The target is a CARD domain-containing protein from Branchiostoma.

Target sequence: MSNQRTQNRVRSTTAPGGIPWDKEFLRKYRVELRDGMTPITLKLVLDKLMAFKVLTDEEEDLILNDGKTRKDKIRNLLDILPSKGQGAIARFKTALAQVDEPSSQLVKNLDAMEAETSLR

Starting binder sequence: SDDDEDFEELAKLFKKNKDDPSAGRLKFYINNELNELILIAESGSEELLEEFKKDTAEDLEYYQRKYRGNPSLMEIVEIIKKILDKEIKKLE

Folding the sequences together gives this model.
Amino acid sequence: MSNQRTQNRVRSTTAPGGIPWDKEFLRKYRVELRDGMTPITLKLVLDKLMAFKVLTDEEEDLILNDGKTRKDKIRNLLDILPSKGQGAIARFKTALAQVDEPSSQLVKNLDAMEAETSLR
Amino acid sequence: SDDDEDFEELAKLFKKNKDDPSAGRLKFYINNELNELILIAESGSEELLEEFKKDTAEDLEYYQRKYRGNPSLMEIVEIIKKILDKEIKKLE
């Protein structure tokens, strides 16, 4: 009868467990993300984002060299991610969840905090 | 000592609120800030200390606004502020 294919196929790419992060999530939890990453965590996350091809060498240099403090460097990272799109934000969540146990727990805590906001 | 009493009270509050993810986040916050202060003390940099003081004041104001409707979390935030203020003063 009909040969029409579904036009709005959802991509099968899965985000890490919990909720999908988007740029509104990064804006809402900017302080928690900034405060939750240690210097070692930041370096490991940047290494993964380079491996995922989310960041170029030039962008990594900008993040690390334009900021003097850990918090400034994390601010620079959080400012770049939304401009690179939803895929970049998803890979940031993946990277943060993978690099060490405290960061995996940070991801779980933020997902739980956002879920509580939805339930009120 | 007074310092030990504040850390003991904070530990009790974290245990009491162990199922609240916001309390879990605040536990990582104070630990990360204390570790950064160790690095600043080792560096001897007055510039890094002043930037840390500015950032800490902004963070604590953010958490005070965020949790004003939650007495348990506000109690945690206020003890964290007390601890960080004392630790910063030791380096001045």

All structures and binding effects here are computed rather than measured, and may be mistaken.

The first variant makes the replacement E58K in helix 3 of the binder, where the glutamate only grazes target R75. Following E58K, the complex is predicted to show greatly impaired binding. No reliable pose emerges, although a lysine near the positive R75 could plausibly be repelled. The starting design remains the incumbent, the best design so far.

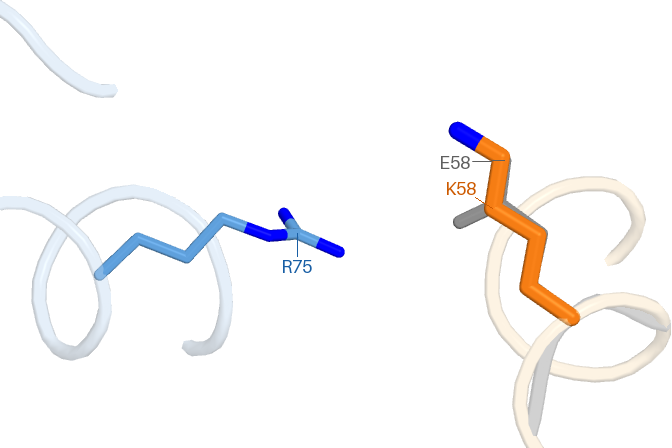
E58K laid onto the earlier design's pose near target R75, with the old side chain gray, the new one orange and target residues blue. These views use one predicted model apiece and draw its polar contacts as dashes; the text counts only contacts that most of the models share.

Binder Y63 rests against target V31 and E32 and hydrogen-bonds to D35. The predicted consequence of Y63V is much weaker binding. The complex cannot be modelled with confidence; presumably the short valine supplies neither the ring's reach nor its hydroxyl. Tyrosine stays.

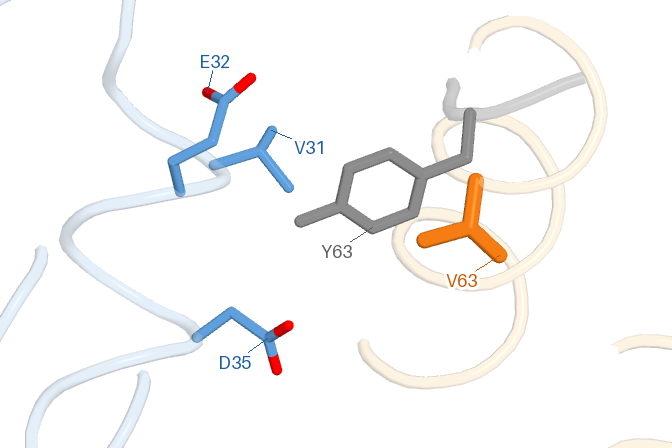
Y63V with target V31, E32 and D35.

In helix 2, binder E33 forms salt bridges with target R70 and K71 while lying near the like-charged D35. Carrying E33Q, the binder is expected to bind far less well than the incumbent. Its placement is uncertain, but since glutamine keeps the size and drops the charge, the salt bridges probably outweigh any repulsion from D35.

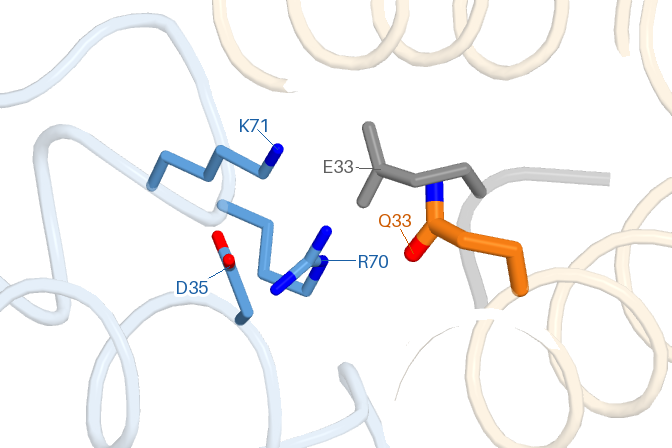
E33Q with target D35, R70 and K71.

One turn along, binder E36 also pairs with target R70. In the modelled complex, the E36D variant is predicted to bind more favorably than the incumbent. Aspartate keeps the salt bridge and now packs against R70, though binder R25 loses a hydrogen bond to the backbone of target E32. The shorter acid may hold the arginine more snugly. This variant becomes the incumbent.

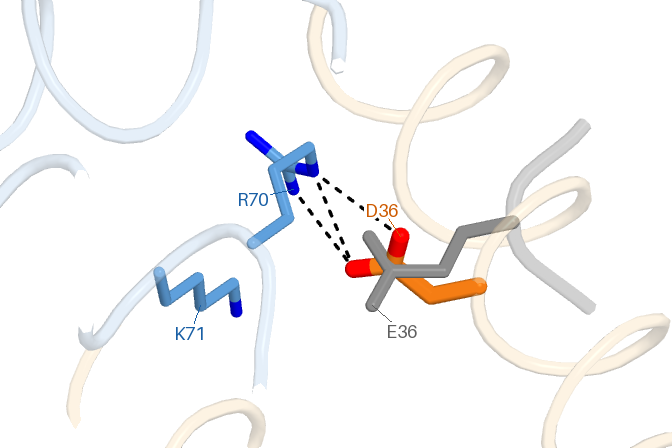
E36D with target R70 and K71.

Binder Y62 lies against target V31 and E32 and hydrogen-bonds to the latter. Y62N is predicted to strongly disfavor complex formation. No dependable pose is found. Asparagine can form hydrogen bonds but is probably too small to cover this surface, and it is not adopted.

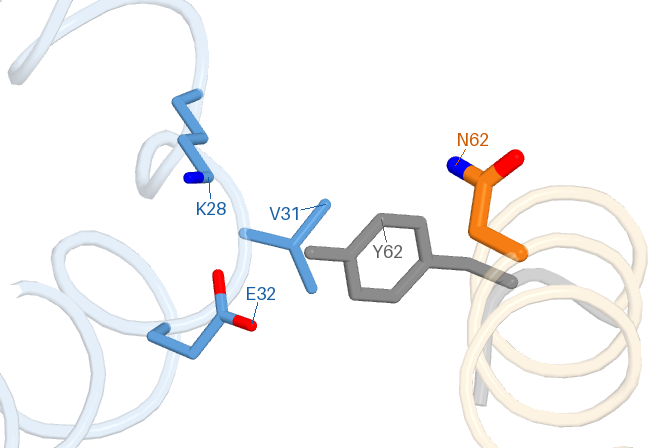
Y62N with target K28, V31 and E32.

The replacement F28M removes a binder ring that touches target P102. Against the target, the F28M form is predicted to perform better than the incumbent. Methionine packs against target Q105 and L106, and binder R25 gains contact with target M113. A flexible nonpolar chain may follow this surface better than a rigid ring. F28M joins E36D in the incumbent.

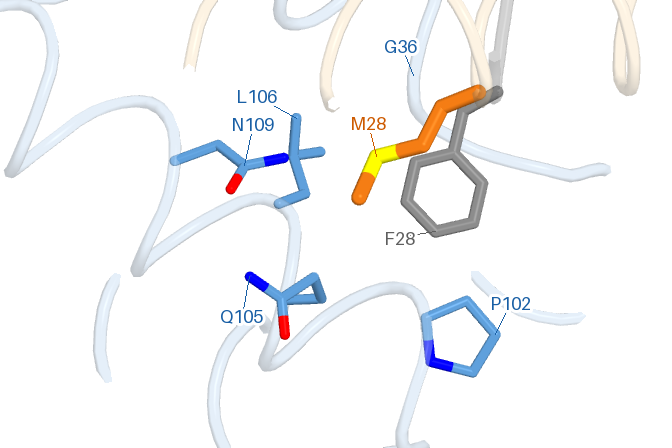
F28M with target G36, P102, Q105, L106 and N109.

Binder D55 leans on target K71 and forms a salt bridge with R75. Following D55E, the modelled complex shows severely impaired binding. Glutamate keeps both contacts but also comes near target D72, so the extra length may carry its charge into repulsion. Aspartate stays.

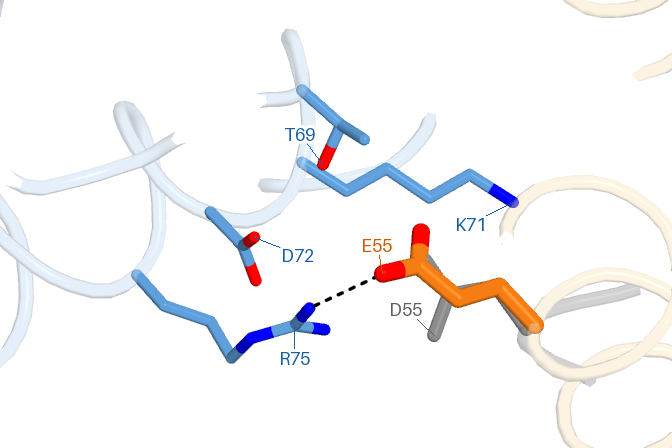
D55E with target T69, K71, D72 and R75.

E33Q is now tried in the binder carrying E36D and F28M, where E33 still bridges to target R70 and K71. The computed consequence is greatly weakened binding. Again there is no trustworthy pose, which suggests that the two adopted replacements do not remove the need for this charge.

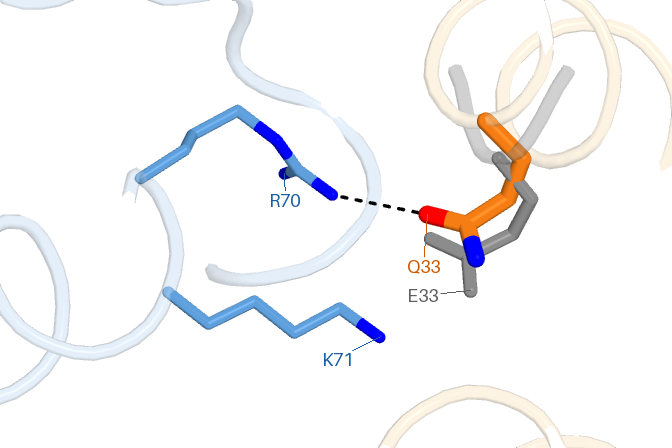
E33Q with target R70 and K71.

Binder S22 makes only glancing contact with target M113. Carrying S22I, the binder is predicted to bind less well than the incumbent. Isoleucine packs against M113 while binder R25 ceases to, and binder N32 and Y63 gain contact with target R70 and V31, respectively. Displacement of R25 may contribute, but the contacts do not clearly explain the loss. Serine stays.

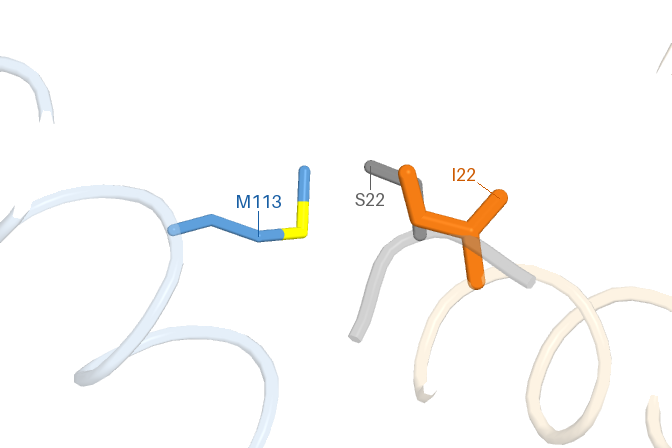
S22I with target M113.

Binder K66 forms a salt bridge with target E32. In simulations, the K66H variant is predicted to bind far less favorably than the incumbent. Histidine makes no lasting contact, probably because it is shorter and mostly uncharged, and the packing of binder R25 and M28 also shifts. Lysine is retained.

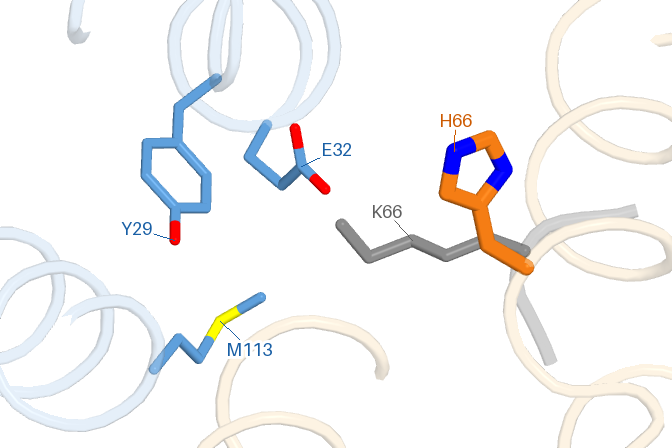
K66H with target Y29, E32 and M113.

Binder D59 forms salt bridges with target R34 and K71 and sits close to the acidic D35. D59S is predicted to strongly favor complex formation. Serine hydrogen-bonds to both R34 and D35, suggesting that a small neutral hydroxyl suits these mixed charges better than an acid. Elsewhere, binder R25 gains a salt bridge with target E32, and binder M28 meets target G36 and P102, while binder P21 loses its packing on target N109, A112 and M113. D59S enters the incumbent.

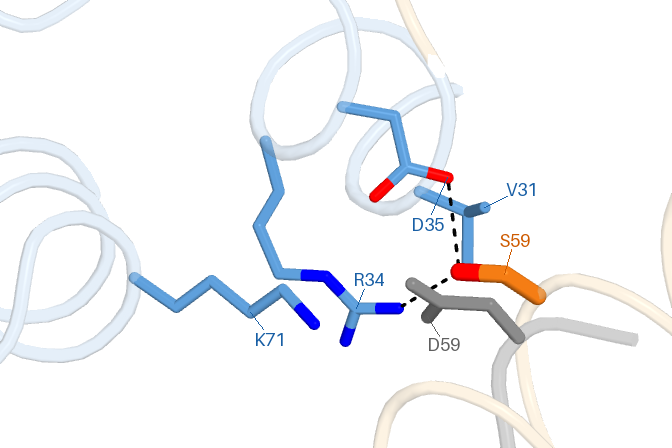
D59S with target V31, R34, D35 and K71.

The ring of binder Y29 packs against target D35. The Y29A form is expected to perform worse than the incumbent. Alanine scarcely reaches D35, and the contacts that binder R25 and M28 have just gained disappear. The ring may help seat helix 2, and it is kept.

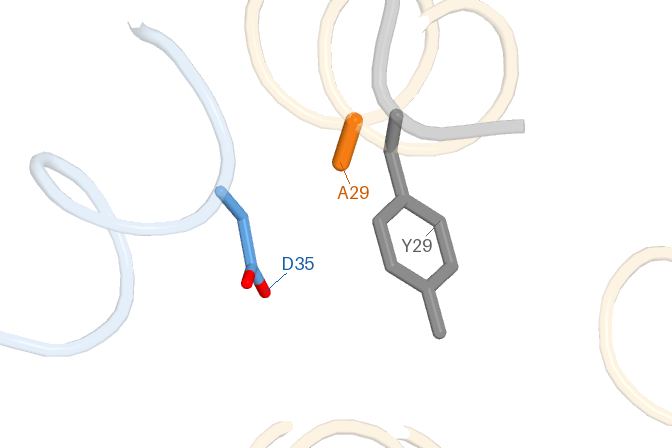
Y29A with target D35.

Binder D2, in helix 1, has no persistent contact with the target. Following D2A, the complex shows essentially unchanged predicted binding. Alanine makes no contact either, as expected away from the interface. The incumbent stands.

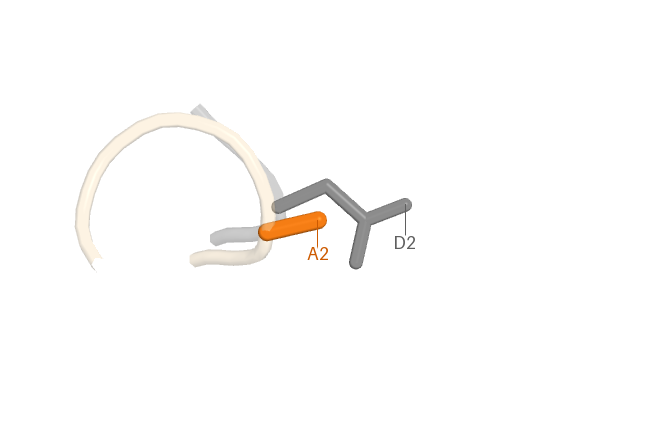
D2A, with no target residue close enough to be drawn.

Binder L48 rests on K68 and T69 in a target loop. The modelled consequence of L48K is roughly preserved binding. Lysine still touches T69 and hydrogen-bonds to the backbone of target G67, perhaps trading one contact for another of similar worth. Leucine stays.

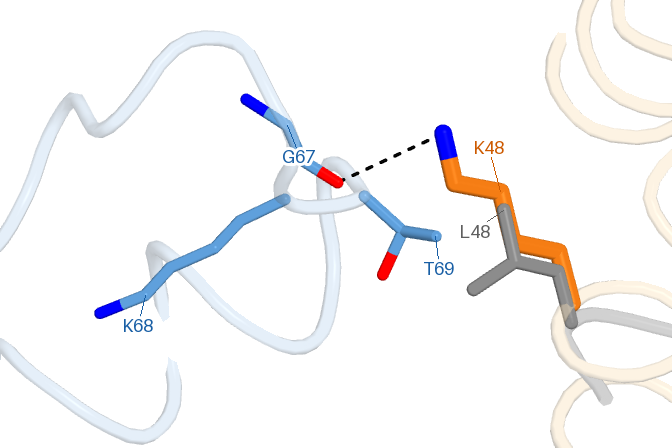
L48K with target G67, K68 and T69.

In the incumbent, binder D55 touches target K71, pairs with R75 and has a backbone hydrogen bond with R34. Carrying D55N, the binder is impaired in predicted binding. Asparagine keeps the K71 contact, but the R75 salt bridge becomes a hydrogen bond and the R34 bond is lost, as is the salt bridge between binder R25 and target E32. Taken with D55E, this suggests that the site needs both the charge and the short reach of aspartate.

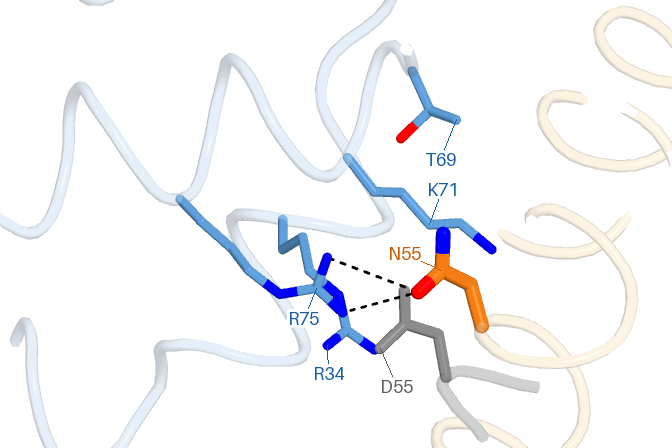
D55N with target R34, T69, K71 and R75.

Binder F52 just brushes target K71. In simulations, the F52H variant is expected to bind about as favorably as the incumbent. Histidine is equally distant, so neither ring seems to contribute much, and the replacement is not carried forward.

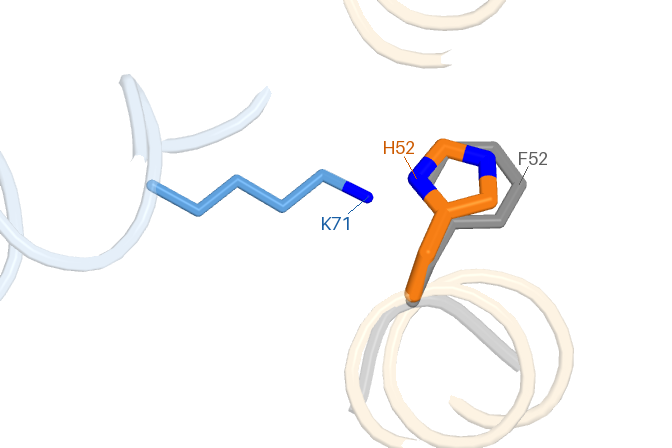
F52H with target K71.

Binder E51 forms a salt bridge with target R75 but lies near the acidic D72. E51Q is predicted to leave complex formation largely unaffected. Glutamine hardly touches R75, while binder K66 regains a salt bridge with target E32 and binder R25 meets target L106. Lost attraction and relieved repulsion may roughly cancel. Glutamate stays.

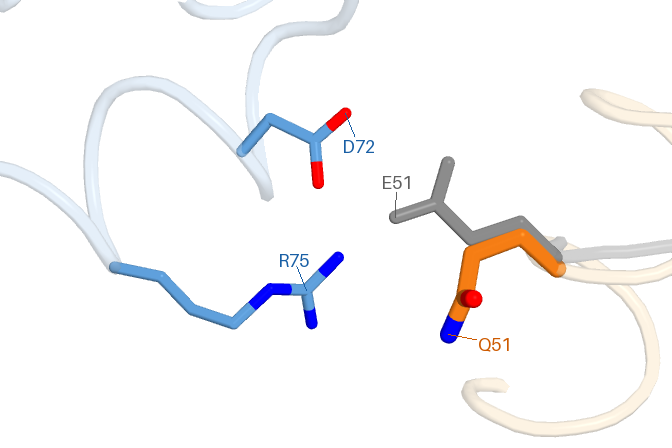
E51Q with target D72 and R75.

Binder S59 hydrogen-bonds to target R34 and D35. The S59I form is predicted to perform far worse than the incumbent. Isoleucine packs against target V31, D35 and K71 without those hydrogen bonds, and the salt bridge between binder R25 and target E32 is lost. Nonpolar bulk probably crowds charged groups that need polar partners. Of the three residues tried here, only serine is both neutral and polar.

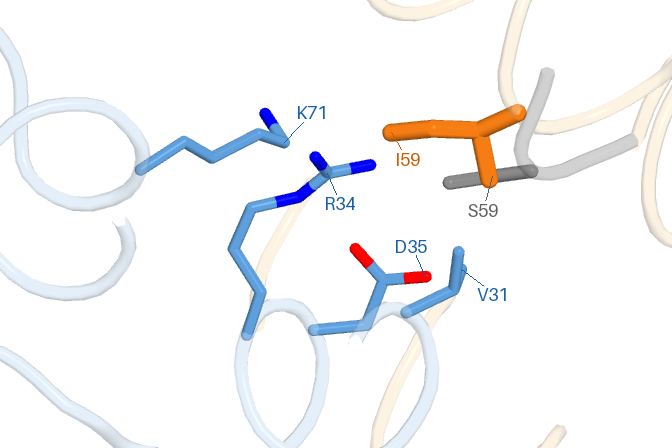
S59I with target V31, R34, D35 and K71.

The best design overall carries F28M, E36D and D59S. It is predicted to bind far better than the starting design, with a confidently modelled interface.

Final binder sequence: SDDDEDFEELAKLFKKNKDDPSAGRLKMYINNELNDLILIAESGSEELLEEFKKDTAESLEYYQRKYRGNPSLMEIVEIIKKILDKEIKKLE

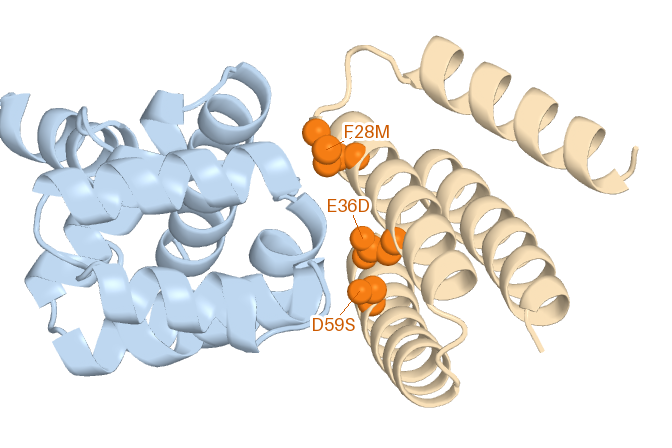
The whole final complex, with the target pale blue, the binder pale orange and the side chains that differ from the start as orange spheres.

The predictions favor a binder that uses helices 2 and 3 to meet the target's basic residues with well-placed acids: E33 for target R70 and K71, D36 for R70, D55 for R75, and E58, which pairs with R34 in the final model. Binder position 59, beside the opposite charges of target R34 and D35, does best with a small, neutral hydrogen-bonding side chain. Tyrosines at binder positions 29, 62 and 63 cover target V31, E32 and D35, and flexible methionine at 28 suits the surface around target P102. Lysine is preferred to histidine at binder position 66, although in the final model it rests on target M113 instead of pairing with E32. Binder positions 2, 48, 51 and 52 tolerate the replacements tried.

The same predictions argue against neutralizing binder E33 or D55, lengthening D55, reversing the charge of E58, shrinking the three tyrosines, or adding nonpolar bulk at 22 or 59.